# An antibody Fv against Immunity protein 53

The binder covered a largely helical surface of Immunity protein 53 from Actinomycetes, where charged and nonpolar side chains lay side by side. The site ran along a helix near the N-terminus and took in nearby loop and strand residues and part of a C-terminal helix. All structures and binding effects here were computed, not measured, and may be mistaken.

Target sequence: MDQATARQRWMQQHMTSWLRLAATLRSEGWEAQVTCEAAPVQVEGRLPSGERFYFRARHSDVSLGIGGEDPADIPEWEESESHEEASWLPATDGEAIIRRLALRYAGG

Starting Fv: VH: QVQLQQSGPELVRPGVSVKISCKGSGYDILDGSIHWVKQSHAESLEWIGVILPLYGKSNYNQKFKDKATMTVDISSSTAYLELARLTSEDSAIYYCARNEFFDPESLYWGQGTLVTVSS VL: DIVMTQTPKFLLVSAGDKVTITCKASQSLEIDLTWYQQKPGQSPKLLIYYADSRATGVPDRFTGSGYGTDFTFTISTVQAEDLAVYFCQQMYRPPYTFGGGTKVEIK

Predicted complex (target, then binder):
């Protein structure tokens, strides 16, 4: 298989997996959209409880910010975790991180 | 086995209200969302809204905001749609549909409730 | 509101024909588009979710594809039991609007 073709297929699968994660969150009452379709990944919207959120994965960090009335606001709550190669974060890892940090925000 | 059983047909006069029930079994009503849909014709489906009982939240189509009220009785696993001040334009089949969290293909529809508004 | 334009409105086909139905959205849905089948006298039945994922138990002659604003639903070899109205619905942003439907009849 051509190396360029294999890379293109991997990138398409990577993008599709994040789009599926966003759709899954929407089915659970989140508002969610993928705002950067290339690496690094960005997802933003609202929790089911109504607070605005944004998720970023870049460099060696992943972060979830919650609160504020528009995307430019400083979030009222933010936590980050170290993650090697976060710019290429798989959606399965992203799902676990988003859910864990959102649970931490809720007090759990 | 997930099942949604809706209340029977309604034949009513203009100006009254009706309340349609959608009783679920085989699932926890807190673990999903309940949608309501109006079918005026074989080729006309309209989304009325969704209620998420776990979060105590509803989202209505603006078109139906003054017409429809969605509620849930958690203890009986029953969702309700109340339609106010009925006119002939409200005659339709009304469906409830339930989607379970974490399972995007777990979409189940009730059998529908025919509402006929006669003058 | 996101407008869903579904074409064609009606198809009269022979058993074994290929059926193609298109839904066009007024803005991007990403992949959050659903296809339903509604047989006469029945409730809608989920066929395809996330644009291209077939629900459990749905025959493989039913396929979907698309991303963004342009979505396609195909029945590769239509059978007599496929007589129904088919709908798309976007689940990206409320209100979750439906396409206008496509009635498929078998001659």
């Amino acid at each position: 298989m051509d190396q360029a073709t294999a890379r293109q297929r991997w990138m398409q699968q990577h993008m599709t997996s994040w789009l599926r994660l966003a759709a899954t969150l929407r089915s659970e009452g989140w508002e969610a959209q993928v705002t950067c379709e290339a690496a690094p990944v960005q997802v933003e919207g609202r929790l089911p409880s109504g607070e605005r959120f944004y998720f970023r994965a870049r460099h060696s960090d992943v972060s979830l910010g919650i609160g504020g009335e528009d995307p430019a606001d400083i979030p009222e709550w933010e936590e980050s975790e170290s993650h090697e190669e976060a710019s290429w974060l798989p959606a399965t890892d992203g799902e676990a991180i988003i859910r864990r940090l959102a649970l931490r925000y809720a007090g759990g | 086995q997930v099942q949604l059983q809706q209340s029977g047909p309604e034949l009513v006069r203009p100006g009254v209200s009706v309340k349609i029930s959608c009783k679920g079994s085989g699932y926890d009503i807190l673990d999903g969302s309940i949608h309501w849909v109006k079918q005026s014709h074989a080729e006309s489906l309209e989304w009325i809204g969704v209620i998420l009982p776990l979060y105590g939240k509803s989202n209505y189509n603006q078109k139906f905001k003054d017409k429809a009220t969605m509620t849930v009785d958690i203890s009986s696993s029953t969702a309700y749609l109340e339609l106010a001040r009925l006119t002939s334009e409200d005659s339709a089949i009304y469906y409830c549909a339930r989607n379970e969290f974490f399972d995007p293909e777990s979409l189940y529809w009730g059998q529908g409730t025919l509402v006929t508004v006669s003058s | 509101d996101i407008v869903m334009t579904q074409t064609p409105k009606f198809l009269l086909v022979s058993a074994g024909d290929k059926v193609t139905i298109t839904c066009k959205a007024s803005q991007s849905l990403e992949i959050d588009l659903t296809w339903y089948q509604q047989k006469p006298g029945q409730s809608p039945k989920l066929l395809i979710y996330y644009a291209d994922s077939r629900a459990t138990g749905v025959p493989d002659r039913f396929t979907g594809s698309g991303y963004g604003t342009d979505f396609t639903f195909t029945i590769s070899t239509v059978q007599a039991e496929d007589l129904a109205v088919y709908f798309c619905q976007q689940m990206y942003r409320p209100p979750y609007t439906f396409g206008g439907g496509t009635k498929v009849e078998i001659k």

Numbering is sequential along each chain. Binder residues carry HC or LC for the heavy or light chain, and residues without a prefix belong to the target.

At the start, the LC lay along the first helix. LC Glu30 and LC Asp32 formed salt bridges with Arg26, LC Ile31 rested on Leu19 and Arg20, and LC Tyr50 covered Arg20 and Ala23 while hydrogen-bonding to Thr24. HC Phe101 and HC Phe102 met Glu28, and HC Tyr55 touched Pro48.

## Step 1: LC D52Y

With LC D52Y in CDR-L2, the design came out about level with the start in the prediction. The aspartate had formed a salt bridge with Arg20, whereas the tyrosine lay against Thr16. HC Lys57 also gained a hydrogen bond to the Pro48 backbone. The new contacts may have offset the lost charge pair. The start remained the running best.

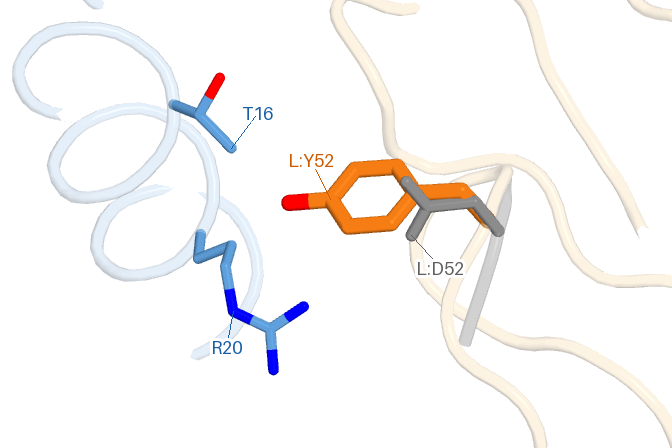
LC D52Y beside Thr16 and Arg20, with the old side chain gray, the new one orange and target residues blue. In every panel, a dashed line is a polar contact in that particular model; only those that persist from model to model count as bonds in the text.

## Step 2: HC F102H and LC I31K

Combining HC F102H with LC I31K gave a far poorer predicted binder, and neither was kept. HC Phe102 in CDR-H3 had rested on Glu28 and Arg99, and LC Ile31 in CDR-L1 on Leu19 and Arg20. The variant had no reliable pose. Lysine would bring positive charge next to Arg20, a plausible penalty, but its effect could not be separated from the histidine's.

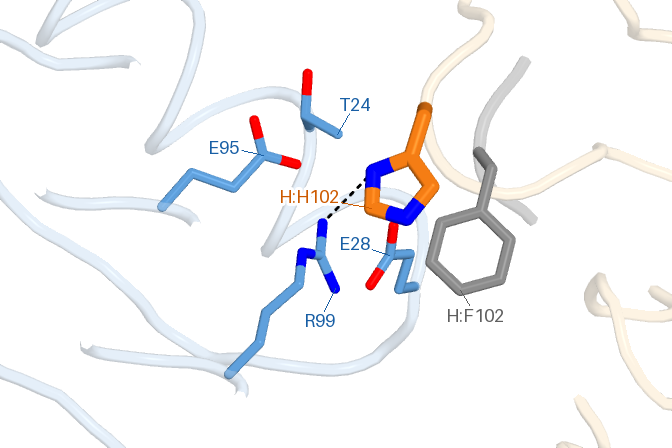
HC F102H with Thr24, Glu28, Glu95 and Arg99.

## Step 3: HC F102G

The mutation HC F102G was predicted to bind more tightly and became the running best. The ring's contacts with Glu28 and Arg99 gave way to a hydrogen bond from the glycine backbone to Glu28. LC Asp32 picked up Ala23, and HC Lys57 bonded to the Pro48 backbone. Removing the bulk probably let the loop bring its main chain up to the glutamate.

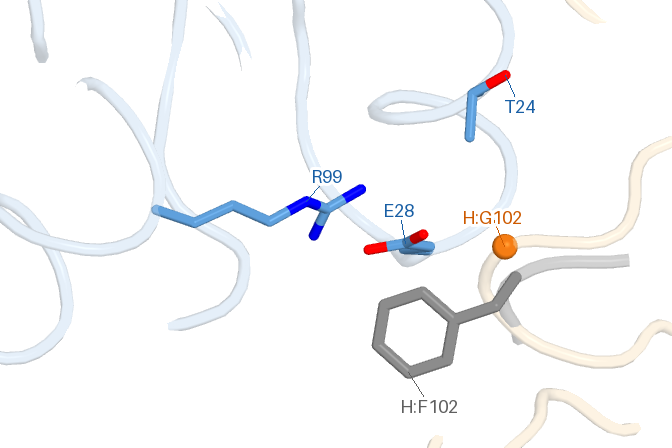
HC F102G near Thr24, Glu28 and Arg99.

## Step 4: LC D32E and LC Y96W

LC D32E and LC Y96W together came out far behind the running best in the prediction and were dropped. LC Asp32 in CDR-L1 had fitted against Ala23 and Arg26, forming a salt bridge with the latter, while LC Tyr96 in CDR-L3 only grazed Arg26. No dependable pose emerged. Glutamate preserved the charge, but both replacements were larger and may have crowded the arginine.

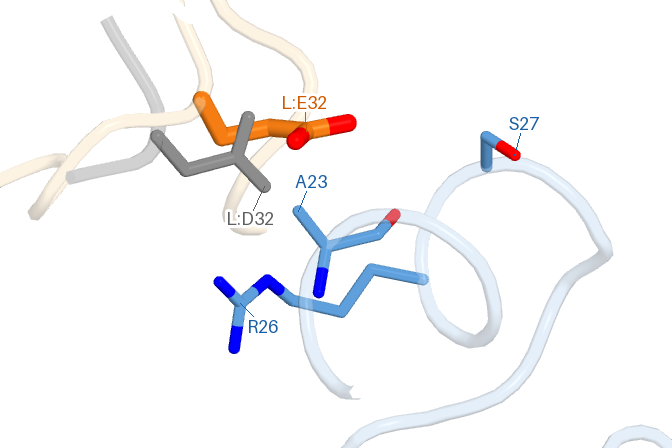
LC D32E with Ala23, Arg26 and Ser27.

## Step 5: HC K57G

HC K57G, in CDR-H2, was far inferior by the score and was not retained. Lysine had hydrogen-bonded to the Pro48 backbone, and glycine only brushed Pro48 and Ser49. LC Glu30 lost its bond to the Val34 backbone, and framework LC Tyr67 left Leu19. Meanwhile HC Ser33 and HC Leu52 gained contact with Glu28, and HC His35 bonded to the Ser27 backbone. These gains apparently did not cover the losses.

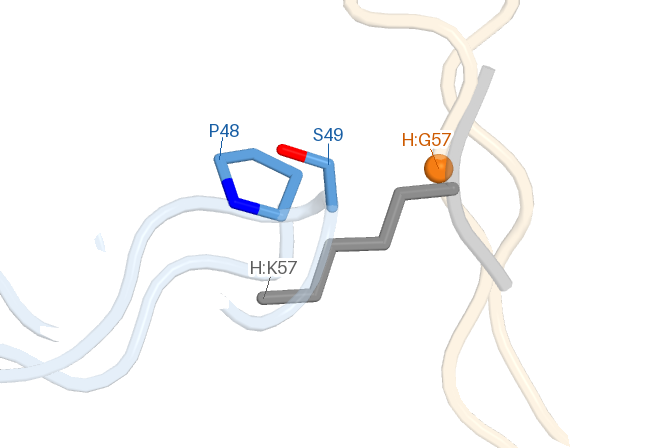
HC K57G near Pro48 and Ser49, with the old binder laid onto the new pose.

## Step 6: HC L52F and LC Y92R

The variant carrying HC L52F and LC Y92R was predicted to bind more weakly, so the running best stood. In CDR-H2, phenylalanine added Glu28 to the leucine's contact with Gly29. In CDR-L3, the tyrosine had lain on Arg26 and hydrogen-bonded to Gln33, and its replacement put a positive charge close to Arg26. LC Glu30 lost its Arg26 salt bridge and its Val34 bond. Repulsion between the arginines was a likely contributor, though it was not tested alone.

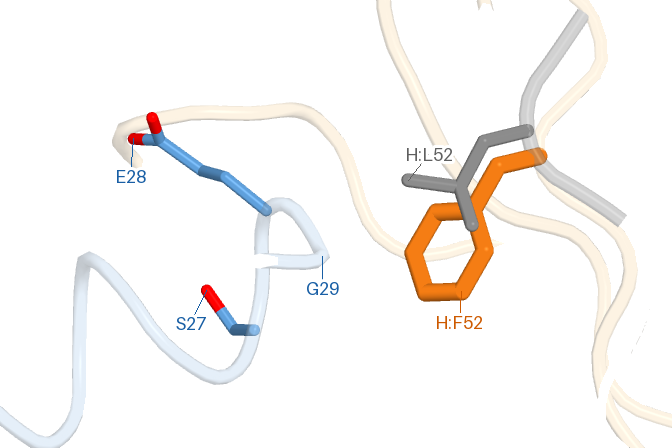
HC L52F beside Ser27, Glu28 and Gly29.

## Step 7: LC I31L and LC D32L

Making LC I31L and LC D32L produced a much poorer predicted binder, which was set aside. These neighbors had spanned Leu19, Arg20, Ala23 and Arg26, and the variant could not be placed with confidence. Leucine at LC 32 cannot form the salt bridge to Arg26, which seemed the likelier problem, although the altered branching at LC 31 could also have mattered.

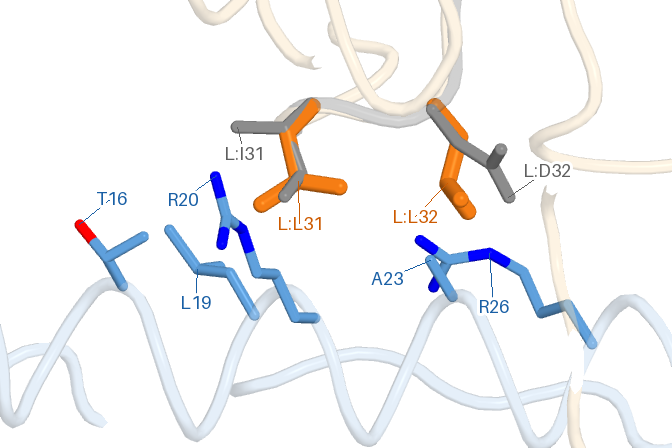
LC I31L and LC D32L with Thr16, Leu19, Arg20, Ala23 and Arg26, the variant laid onto the earlier pose.

## Step 8: LC I31F and LC Y50L

LC I31F with LC Y50L was predicted to bind much more weakly and was not carried forward. Phenylalanine still met Leu19 and Arg20. Leucine at LC 50 in CDR-L2 kept only Arg20, giving up the tyrosine's Ala23 contact and its hydrogen bonds to the Thr24 side chain and backbone. The pose shifted, and LC Glu30 left Leu19 and Val34. Losing the hydroxyl may have loosened the hold on the helix, but the larger LC 31 could have shared the blame.

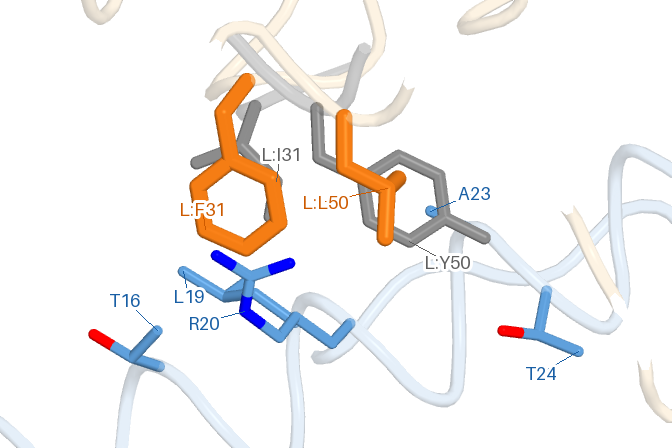
LC I31F and LC Y50L along Thr16, Leu19, Arg20, Ala23 and Thr24.

## Step 9: LC I31F and LC S53N

Pairing LC I31F with LC S53N left the design far behind in the prediction, and the running best was unchanged. The phenylalanine reached Ala23 as well as Leu19 and Arg20, but asparagine in CDR-L2 hardly met Arg20, to which the serine had hydrogen-bonded. The binder moved, taking HC Tyr55 and HC Lys57 off Pro48. Both variants with LC Phe31 had shifted, suggesting that the ring was too bulky for this spot.

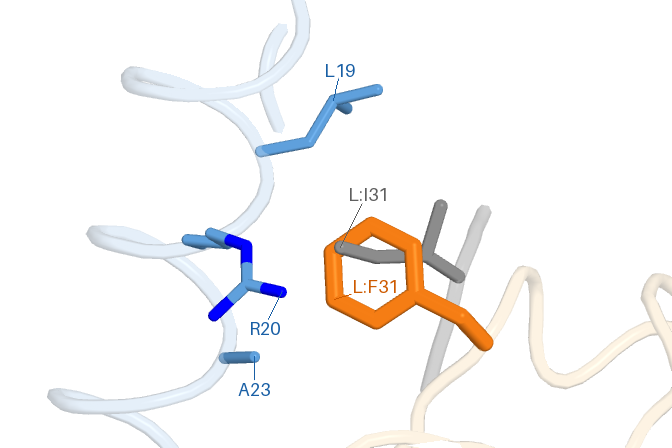
LC I31F against Leu19, Arg20 and Ala23.

## Step 10: HC K57G and LC P94R

HC K57G together with LC P94R was superior by the score, and both entered the running best. The proline in CDR-L3 had made no steady contact. Arginine lay along Glu31, formed a salt bridge with it and hydrogen-bonded to the Gly29 backbone.

HC Gly57 again gave up the Pro48 bond. The pose shifted, with HC Ser33, HC His35 and HC Leu52 closing on Ser27 and Glu28, while LC Glu30 lost its Arg26 salt bridge and Val34 bond. Since HC K57G alone had fared badly on the same background in step 5, the gain could be traced to adding the arginine, which probably supplied a new anchor.

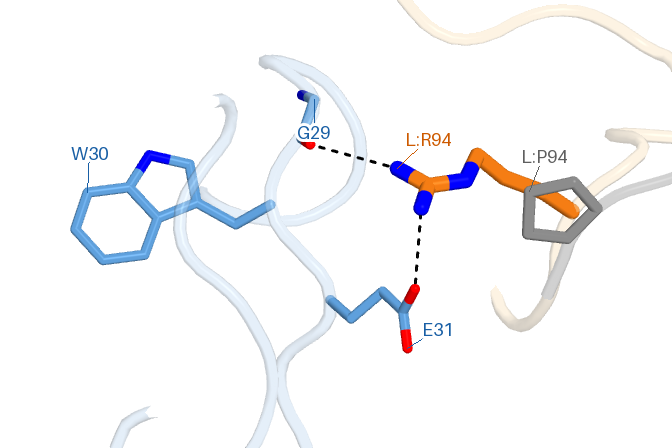
LC P94R with Gly29, Trp30 and Glu31.

## Step 11: HC Y55F and LC D32R

The combination of HC Y55F and LC D32R was a far poorer predicted binder and was discarded. HC Tyr55 in CDR-H2 had rested on Pro48, and LC Asp32 had paired with Arg26. The variant yielded no trustworthy pose. Reversing the charge opposite Arg26 seemed more disruptive than removing a hydroxyl, although neither change was isolated.

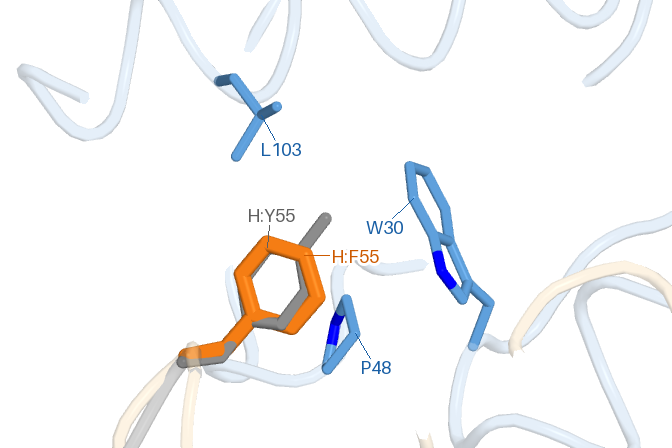
HC Y55F near Trp30, Pro48 and Leu103, the variant laid onto the earlier pose.

## Step 12: HC L52F and HC G102F

HC L52F plus HC G102F proved far inferior by the score, and neither was adopted. HC Phe52 kept the leucine's contacts with Glu28 and Gly29 but lost Pro48. HC Phe102 returned to Glu28 and Arg99 in place of the glycine's backbone bond. LC Glu30 recovered its Arg26 and Val34 interactions, but HC Ser33, HC His35 and HC Asn59 lost their hold on Ser27 through Gly29. The two rings probably held the HC away from this stretch, consistent with step 3.

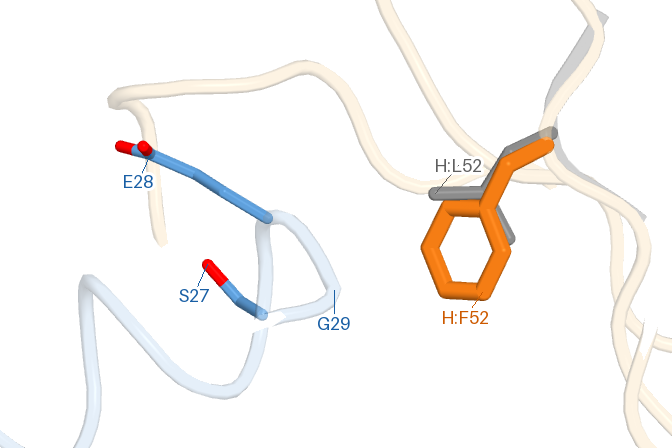
HC L52F with Ser27, Glu28 and Gly29, the old binder laid onto the new pose.

## Step 13: LC E30D and LC Y96F

With LC E30D and LC Y96F, the design was predicted to bind far more weakly, so both were left out. The shorter aspartate scarcely reached Leu19, on which the glutamate had rested. LC Tyr96 had by now formed a hydrogen bond to the Arg26 backbone, which phenylalanine could not make. The bonds from the LC Met91 backbone to Arg26 and from HC Asn59 to the Gly29 backbone also disappeared. Two conservative changes thus appeared to unsettle a wider polar network.

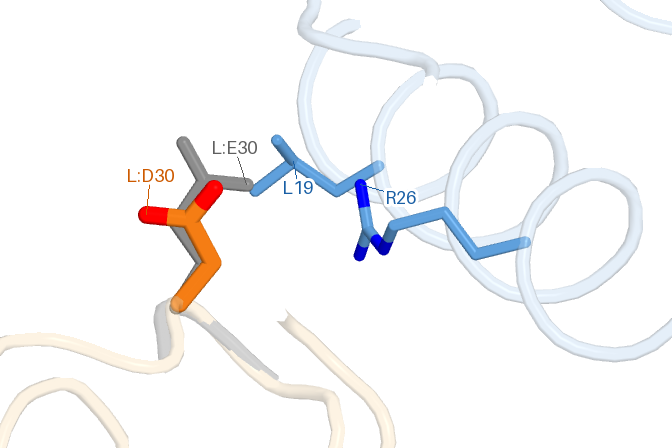
LC E30D beside Leu19 and Arg26.

## Step 14: HC F101R and LC E30V

HC F101R and LC E30V came out behind in the prediction, leaving the running best in place. Valine preserved the Leu19 contact. In CDR-H3, arginine touched Glu28 as the phenylalanine had, but it also lay against the target's Arg99. HC Asn99 lost its hydrogen bond to Ser27. The nearby like charge may have outweighed any attraction to Glu28, though the valine's share was unknown.

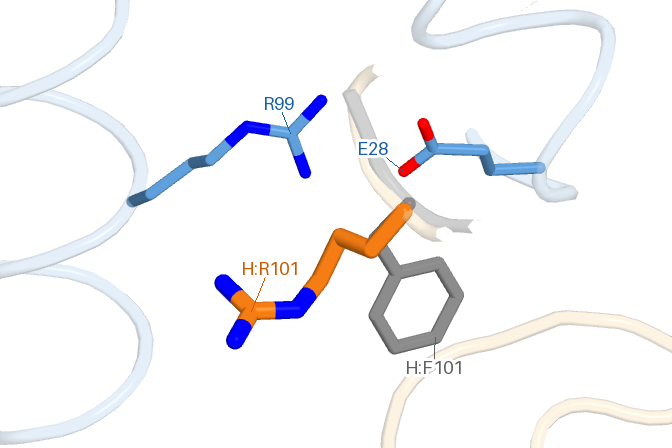
HC F101R with Glu28 and Arg99.

## Step 15: LC D32E and LC Y92S

The pair LC D32E and LC Y92S gave a much poorer predicted binder and was rejected. LC Asp32 and LC Tyr92 had both contacted Arg26, with the tyrosine also bonding to Gln33. No convincing pose was found. Serine would remove the aromatic cover from Arg26. This was also the second loss of pose with LC Glu32, hinting that the length of the acid mattered.

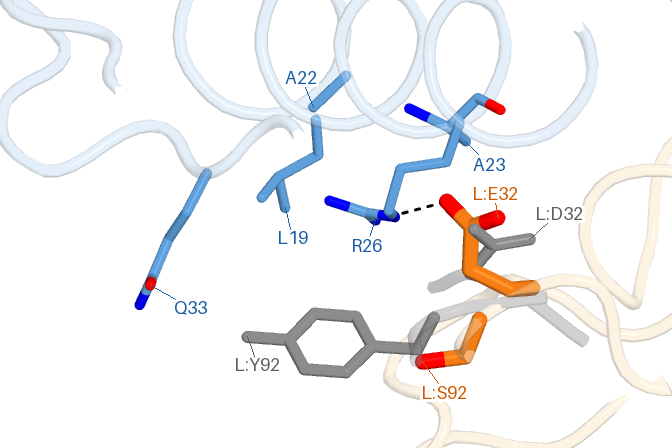
LC D32E and LC Y92S with Leu19, Ala22, Ala23, Arg26 and Gln33.

## Step 16: HC L52D and HC N99R

HC L52D with HC N99R was predicted to bind more tightly, and both joined the running best. Aspartate kept the leucine's Pro48 contact but released Glu28 and Gly29. HC Arg99 in CDR-H3 retained the asparagine's hydrogen bond to Ser27 and also lay against that residue. HC Ser33 gained a bond to the Glu28 backbone and HC Tyr55 reached Ala102 and Ala106, while HC Asn59 lost its Gly29 bond. The HC seemed to settle more closely, but neither mutation could be credited alone.

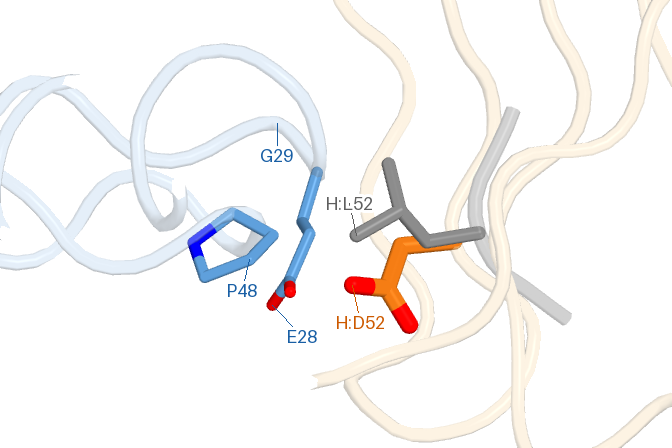
HC L52D near Glu28, Gly29 and Pro48.

## The final design

The best design overall came from step 16 and carried HC L52D, HC K57G, HC N99R, HC F102G and LC P94R. It was a far better predicted binder than the start, with a confidently modelled interface.

Final Fv: VH: QVQLQQSGPELVRPGVSVKISCKGSGYDILDGSIHWVKQSHAESLEWIGVIDPLYGGSNYNQKFKDKATMTVDISSSTAYLELARLTSEDSAIYYCARREFGDPESLYWGQGTLVTVSS VL: DIVMTQTPKFLLVSAGDKVTITCKASQSLEIDLTWYQQKPGQSPKLLIYYADSRATGVPDRFTGSGYGTDFTFTISTVQAEDLAVYFCQQMYRRPYTFGGGTKVEIK

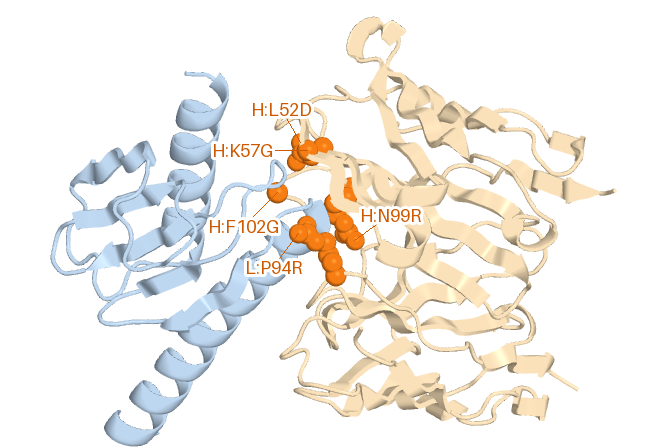
The final complex, with the target pale blue, the binder pale orange and side chains that differ from the start as orange spheres.

## What the target wanted

Along the first helix, the predictions favored a short acid at LC 32 facing Arg26, with tyrosines at LC 92 and LC 96 meeting that arginine's side chain and backbone. They also favored a compact aliphatic residue at LC 31 over Leu19 and Arg20, enough reach at LC 30 to touch Leu19, tyrosine at LC 50 for Thr24 and serine at LC 53 for Arg20. These preferences rested largely on paired mutations.

The clearest predicted gains came from glycine at HC 102, whose backbone bonded to Glu28, and arginine at LC 94, which paired with Glu31. HC Asp52 and HC Arg99 were favored as a pair, with HC Ser33 and HC His35 bonding to the backbone of Glu28 and Ser27. HC Tyr55 covered the nonpolar patch of Trp30, Leu47, Pro48, Ala102 and Ala106, next to HC Leu54 on Leu103.

The predictions argued against positive charge beside Arg20, Arg26 or the target's Arg99, against aromatic bulk at LC 31, HC 52 or HC 102, and against removing HC Lys57 without a compensating anchor such as LC Arg94.